User: A tyrosine on a strand of Mutator MutT protein from Lactobacillales lies against both a helix and a strand of this 93-residue minibinder.

Target: MQLTSLVYLERDERFLMLHRIKKAHDINQGKWVGIGGKFELGEAPLECAKREVKEETGWELEAAEFRGVVTFIYADDEPMYIFVYMGTLASDEVRENDEGVMAWIPKDEVLDLPLWEGDRLFLEPLMTSDELFDIKVVYDENSQLLAYEDNRQ

Starting binder: RSILEELAERYERAGIGALKLKGLSAEEIVEEVLRAVEERGGGDLSGIPVRLTFSPSEIDKAFEVERLFNRVRKSDPRYASVRLIILLSPDSN

Predicted structure:
């Protein structure tokens, strides 16, 4: 099982989004995602989130808030458990990395981007409430959504 | 056996299923969910899911159903613990 963090950075009614366009064997190819990555050995979820934001943007993650967990099933790949945060960045400067290009996207345009279809289940709560989510999304090998579960109580 | 095959089998036997959704609005589908819950035995449904199957082209309707049902869960204790499992399948009806 993979443990990962995912961070949505907000500023002035915008989210910082990464357009995954540079690596050919990226399951995210062509999609817009948040900033994140896999835990290193012994990291707590917030430690991973802070490290990934610093590595990807060059700036510190501030005012971080845990927002929920996504269980991500893609074909028969190793299941991924994603710890989702929202927070602010110490600077608005953006850069590209070896995975793609970052941009500050107006919140009212985010849901129109090429996204994983299941990401809409948690992006809407992120933008409209502080309710914690616990969802599971299941995709086939062609990135088609097969199922989703809302496990919130 | 694969993860996807195992999940498909779990979903087929999970909770309340076989609702007829063809031609219904999202609001009408939510009403069908509420009716199915009541018929099963009322509001004590801790952890019992309701399965809804849509075609892939109906994904926006499926999301609207989830959003509408979340409002019902928050406002009516009878349905507070009811969960949805949304399946996307070409042979949905």

What surrounds that tyrosine?

Expert: The target's Tyr148 sits between the acidic Glu149 and Asp150 and the nonpolar Leu145, Leu146 and Ala147. Binder strand 2 pairs with this stretch, helix 3 reaches the target's Glu117, Arg120 and Leu121, and helix 1 covers its Ile73 and Val138. Every structure and binding effect here comes from computation rather than measurement.

User: What do the binder mutations Ser2Arg and Glu66Val do?

Expert: Ser2 grazes target Asp76, while Glu66 lies against target Tyr148 and Asp150. Predicted binding is stronger, so both are kept. Arg2 rests on Asp76, and Val66 meets target Leu121 and Tyr148. Removing an acid beside Asp150 probably relieves repulsion, though either mutation could be responsible.

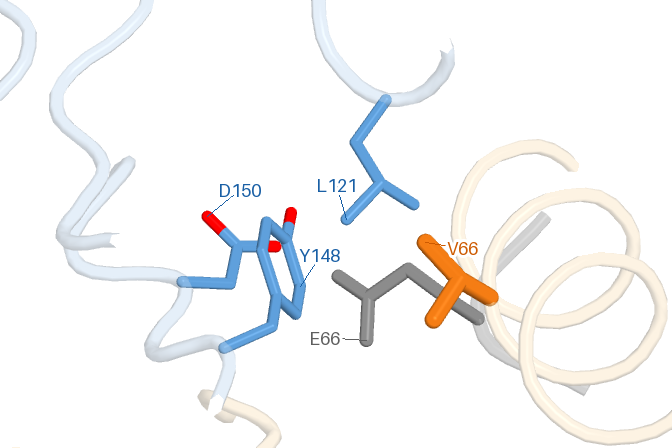
Glu66Val with target Leu121, Tyr148 and Asp150; the old side chain is gray, the new one orange and the target's residues blue. Only one of the repeated predictions is pictured each time, with dashes for its possible hydrogen bonds; a bond that most other predictions lack is treated as absent in the text.

User: And Leu7Arg, Phe63Tyr and Arg67Tyr?

Expert: Leu7 covers target Ile73 and Val138, Phe63 touches target Glu117, Arg120, Leu121 and Leu145, and Arg67 meets target Glu124. This variant ranks worse than the best design so far. Both tyrosines hydrogen-bond to target backbone. Arg7 pairs with target Glu149 but nears the positive Lys136 and leaves the nonpolar patch, which may outweigh the new bonds.

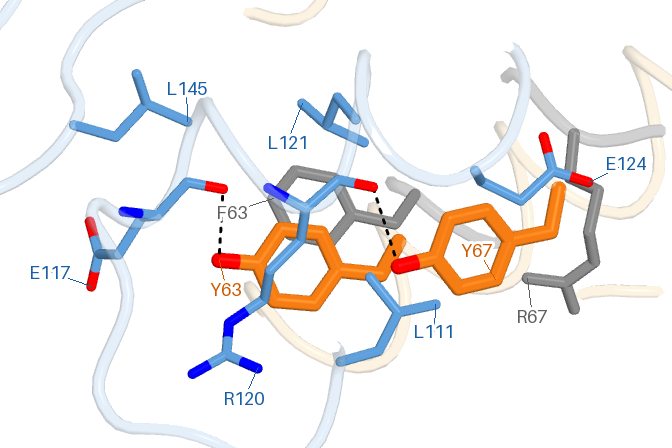
Phe63Tyr and Arg67Tyr with target Glu117, Arg120, Leu121 and Glu124.

User: What about Ile59Phe with Arg83Gln?

Expert: Ile59 touches target Glu117, and Arg83 lies along target Asp150 and hydrogen-bonds to Asn151. Computed binding is about unchanged, and neither is kept. Phe59 extends to target Arg120 and Leu121, while Gln83 touches Asn151 without that bond. A gain and a loss may cancel.

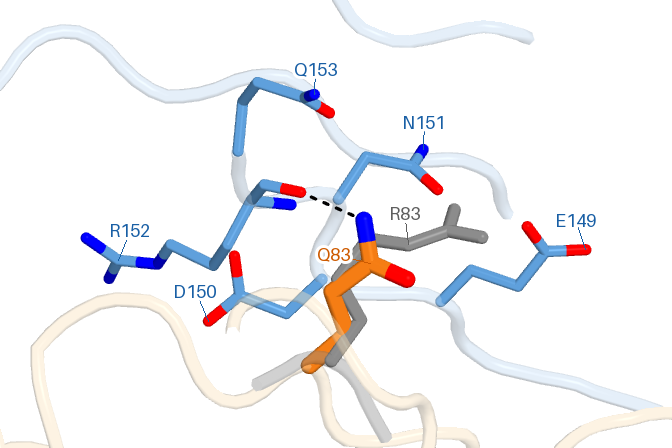
Arg83Gln with target Asp150, Asn151 and Arg152.

User: How do Ile3Phe and Ile85Phe fare?

Expert: Ile3 touches target Pro79 and Asp76, bonding to the latter through its backbone, and Ile85 leans on target Glu149. The variant scores far below the best design so far. Phe3 shifts toward target Ile73, Phe85 only skims the strand, and binder Leu4 and Leu7 lose contacts. The rings may be too bulky to let helix 1 settle.

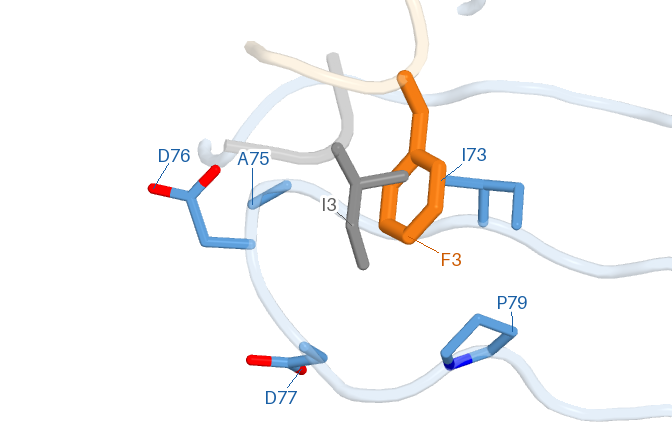
Ile3Phe with target Ile73, Asp76 and Pro79.

User: Arg2Leu together with Phe63His?

Expert: Arg2 rests on target Asp76, and Phe63 on the patch around target Leu121. The ranking hardly moves, so neither is adopted. Leu2 still touches Asp76. His63 hydrogen-bonds to target Glu117, perhaps offsetting its lost contact with Leu145 and the broken salt bridge between binder Asp60 and target Arg120.

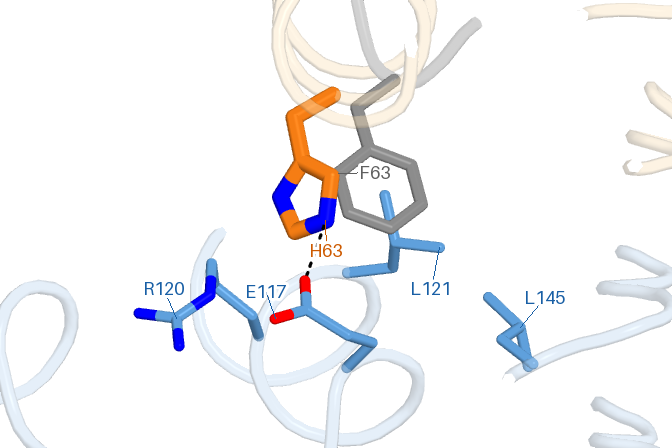
Phe63His with target Glu117, Arg120, Leu121 and Leu145.

User: What happens with Leu7Asp and Phe63Trp?

Expert: These replace the leucine on target Ile73 and Val138 and the ring beside target Leu121. Predicted binding is much weaker. Trp63 keeps most of the old contacts, but Asp7 disengages, and binder Ile3 and Leu4 lose their backbone bonds to target Asp76. A charge facing a nonpolar patch is the likelier cause.

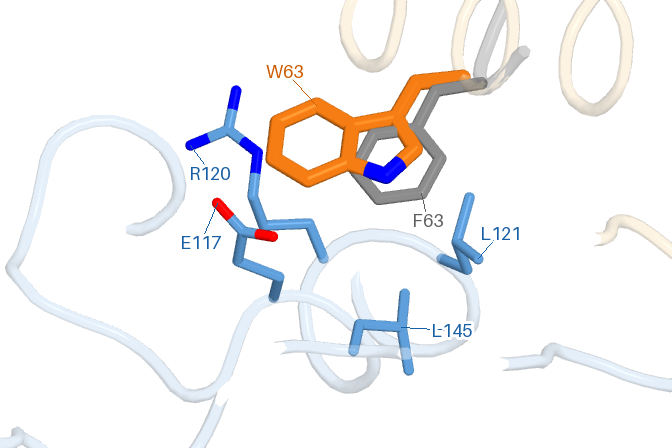
Phe63Trp with target Glu117, Arg120, Leu121 and Leu145.

User: And Leu34Arg with Val66Gln?

Expert: Leu34, in helix 2, is off the interface, while Val66 touches target Leu121 and Tyr148. The variant is superior by the score and becomes the best design so far. Arg34 stays clear of the target. Gln66 spans Tyr148 and Asp150, and binder Ala62 and Phe63 gain backbone hydrogen bonds to Tyr148. Glutamine plausibly offers glutamate's reach without its charge.

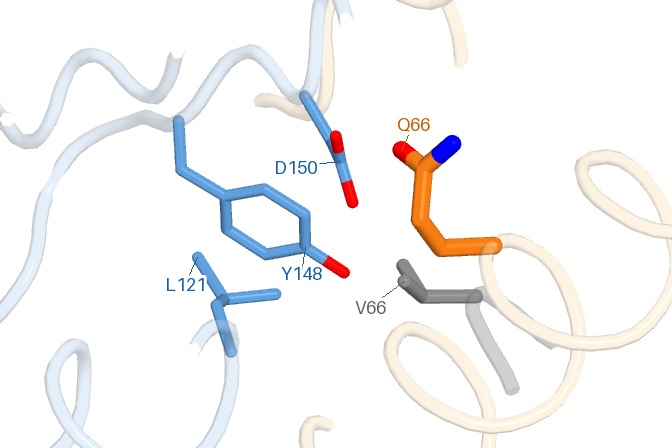
Val66Gln with target Leu121, Tyr148 and Asp150.

User: What comes of Leu7Gly and Ala80Asp?

Expert: Leu7 contacts target Ile73, Lys136 and Val138, and Ala80, in a loop, brushes target Gln153. Computed binding goes down sharply. Neither new residue holds a contact, and binder Ile3 and Leu4 lose some of theirs. Glycine probably leaves the patch uncovered and loosens the helix, though Asp80 may contribute.

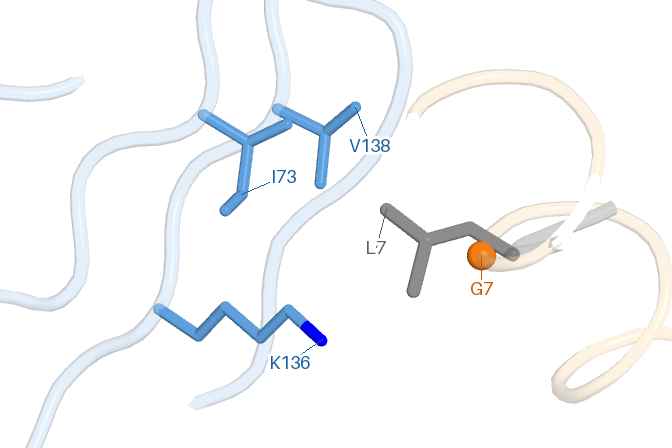
Leu7Gly with target Ile73, Lys136 and Val138.

User: How about Thr53Asp and Pro56Arg?

Expert: Neither Thr53, in strand 1, nor Pro56, in the following loop, engages the target. This variant ranks better, and both carry forward. Asp53 remains out of contact, but Arg56 forms a salt bridge with target Glu117, lies against Gln144 and hydrogen-bonds to the Leu145 backbone. That added anchor is the likely explanation.

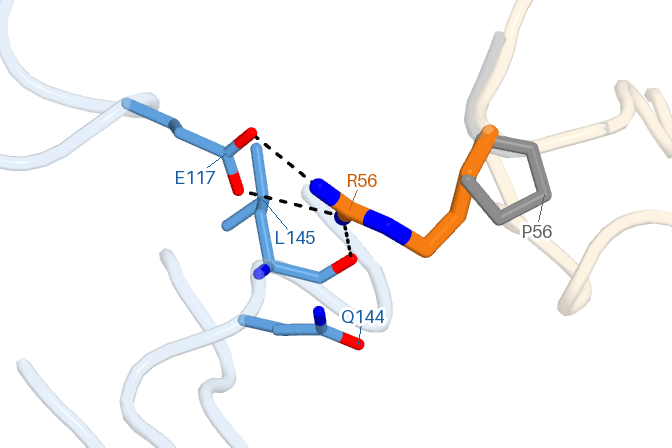
Pro56Arg with target Glu117, Gln144 and Leu145.

User: Phe69His and Leu87Val?

Expert: Phe69 has no lasting target contact, and Leu87 only grazes target Leu146 and Ala147. The pair is inferior by the score. His69 and Val87 behave like their predecessors, so their own contacts do not explain it. Elsewhere, binder Tyr11 loses a hydrogen bond to target Lys136, and binder Arg73 nears the like-charged target Arg152.

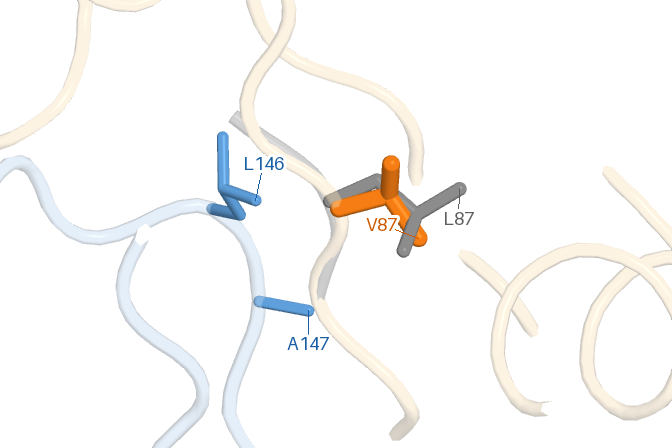
Leu87Val with target Leu146 and Ala147.

User: What do Asp60Gln, Asn70Lys and Leu84Asn do?

Expert: Asp60 forms a salt bridge with target Arg120, Asn70 hydrogen-bonds to target Asp150, and Leu84 skims target Tyr148 and Glu149. The variant ranks far worse. Asn84 gains a backbone bond to Asp150, but Gln60 and Lys70 lose the old polar links, and binder Ala62 and Phe63 lose contacts with Tyr148. Helix 3 seems less firmly seated.

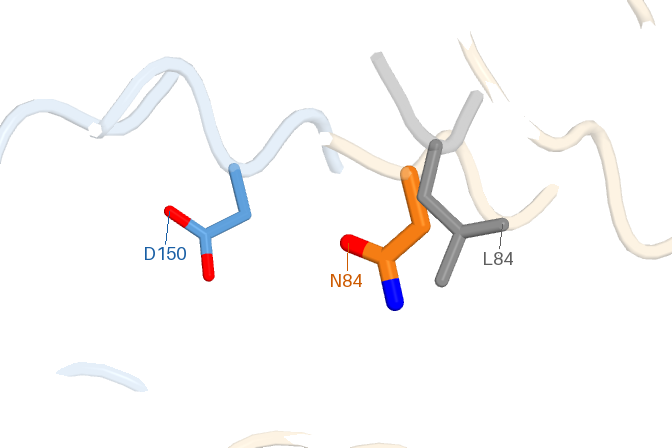
Leu84Asn with target Asp150.

User: And Arg56Leu with Ile85Arg?

Expert: Arg56 links target Glu117, Gln144 and Leu145, while Ile85 rests on target Glu149. Predicted binding is far weaker. Leu56 cannot make arginine's polar bonds and hardly reaches the target. Arg85 gains a salt bridge to Glu149 as binder Arg83 loses one, so it probably offers little compensation.

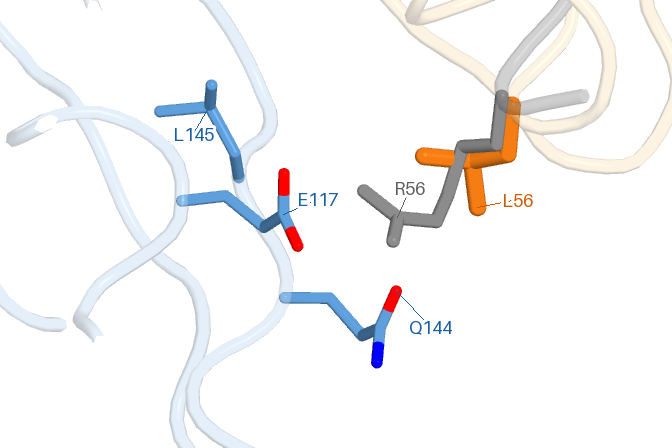
Arg56Leu with target Glu117, Gln144 and Leu145.

User: What about Arg10Tyr and Leu84Val?

Expert: Arg10 sits near the like-charged target Lys136, and Leu84 lightly touches the target strand. The variant scores below the best design so far. Tyr10 makes no stable contact, Val84 remains marginal, and binder Tyr11 loses its bond to Lys136. That loss, or altered packing within the binder, may outweigh any relief of repulsion.

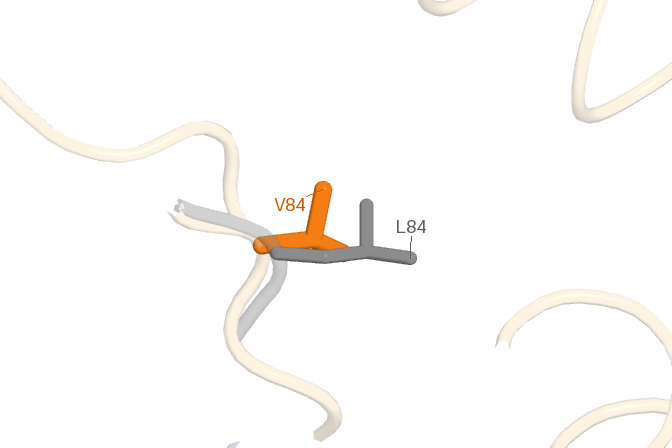
Leu84Val, with no target residue close enough to be drawn.

User: How do Arg67Pro and Ala80Ile fare?

Expert: Arg67 has a salt bridge with target Glu124, and Ala80 brushes target Gln153. Computed binding goes down steeply. Pro67 touches Glu124 without pairing charges, Ile80 is out of contact, and binder Asp60 loses its bridge to target Arg120. Proline likely distorts helix 3, although the mutations are not separated.

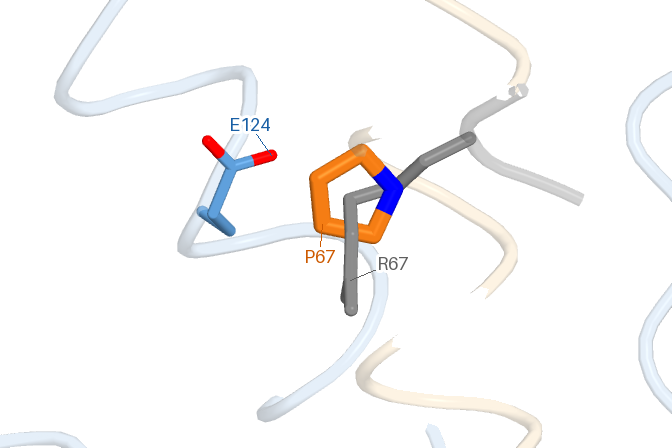
Arg67Pro with target Glu124.

User: And Pro49Arg, Leu88Ile and Ser92Pro?

Expert: Pro49 and Ser92 do not engage the target, while Leu88 touches target Leu145 and pairs its backbone with Leu146. Predicted binding is stronger, and all three stay. Arg49 bridges to target Glu149 as binder Arg83 gives up that role, Ile88 keeps the pairing and lies against both leucines, and Pro92 remains away. The strand-favoring isoleucine and the new arginine are both plausible contributors.

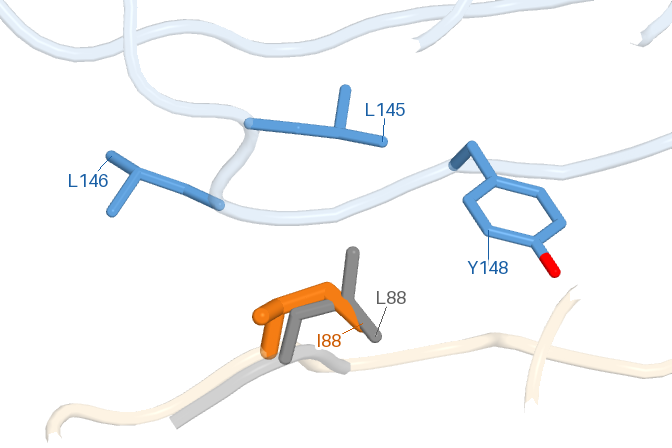
Leu88Ile with target Leu145, Leu146 and Tyr148.

User: Which design is best overall?

Expert: This last variant, which ranks far better than the start and has a confidently predicted interface. It carries Ser2Arg, Leu34Arg, Pro49Arg, Thr53Asp, Pro56Arg, Glu66Gln, Leu88Ile and Ser92Pro.

Final binder: RRILEELAERYERAGIGALKLKGLSAEEIVEEVRRAVEERGGGDLSGIRVRLDFSRSEIDKAFEVQRLFNRVRKSDPRYASVRLIILISPDPN

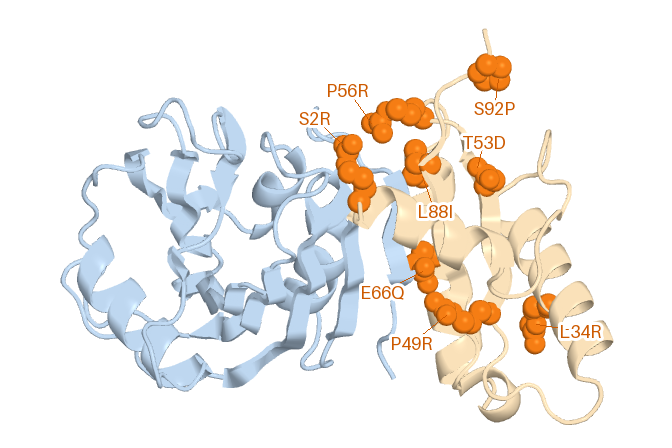
The final complex, with the target pale blue, the binder pale orange and side chains that differ from the start as orange spheres.

User: What does this target want from a binder?

Expert: Mutations came in groups, so each position's role is inferred. The predictions favor backbone pairing of binder Ile86 and Ile88 with target Tyr148 and Leu146, with an uncharged residue such as Gln66 beside Tyr148 and Asp150. They favor aliphatic side chains at binder positions 3, 4, 7 and 85, and a modest ring at 63, where histidine appears tolerated.

Around that core, they favor binder arginines at 56 and 49, facing target Glu117 and Glu149, and keeping the hydrogen bonds of binder Tyr11 and Asn70. They disfavor charge or glycine at binder position 7, bulky replacements at 3 and 85, an acid facing target Asp150, and proline within helix 3.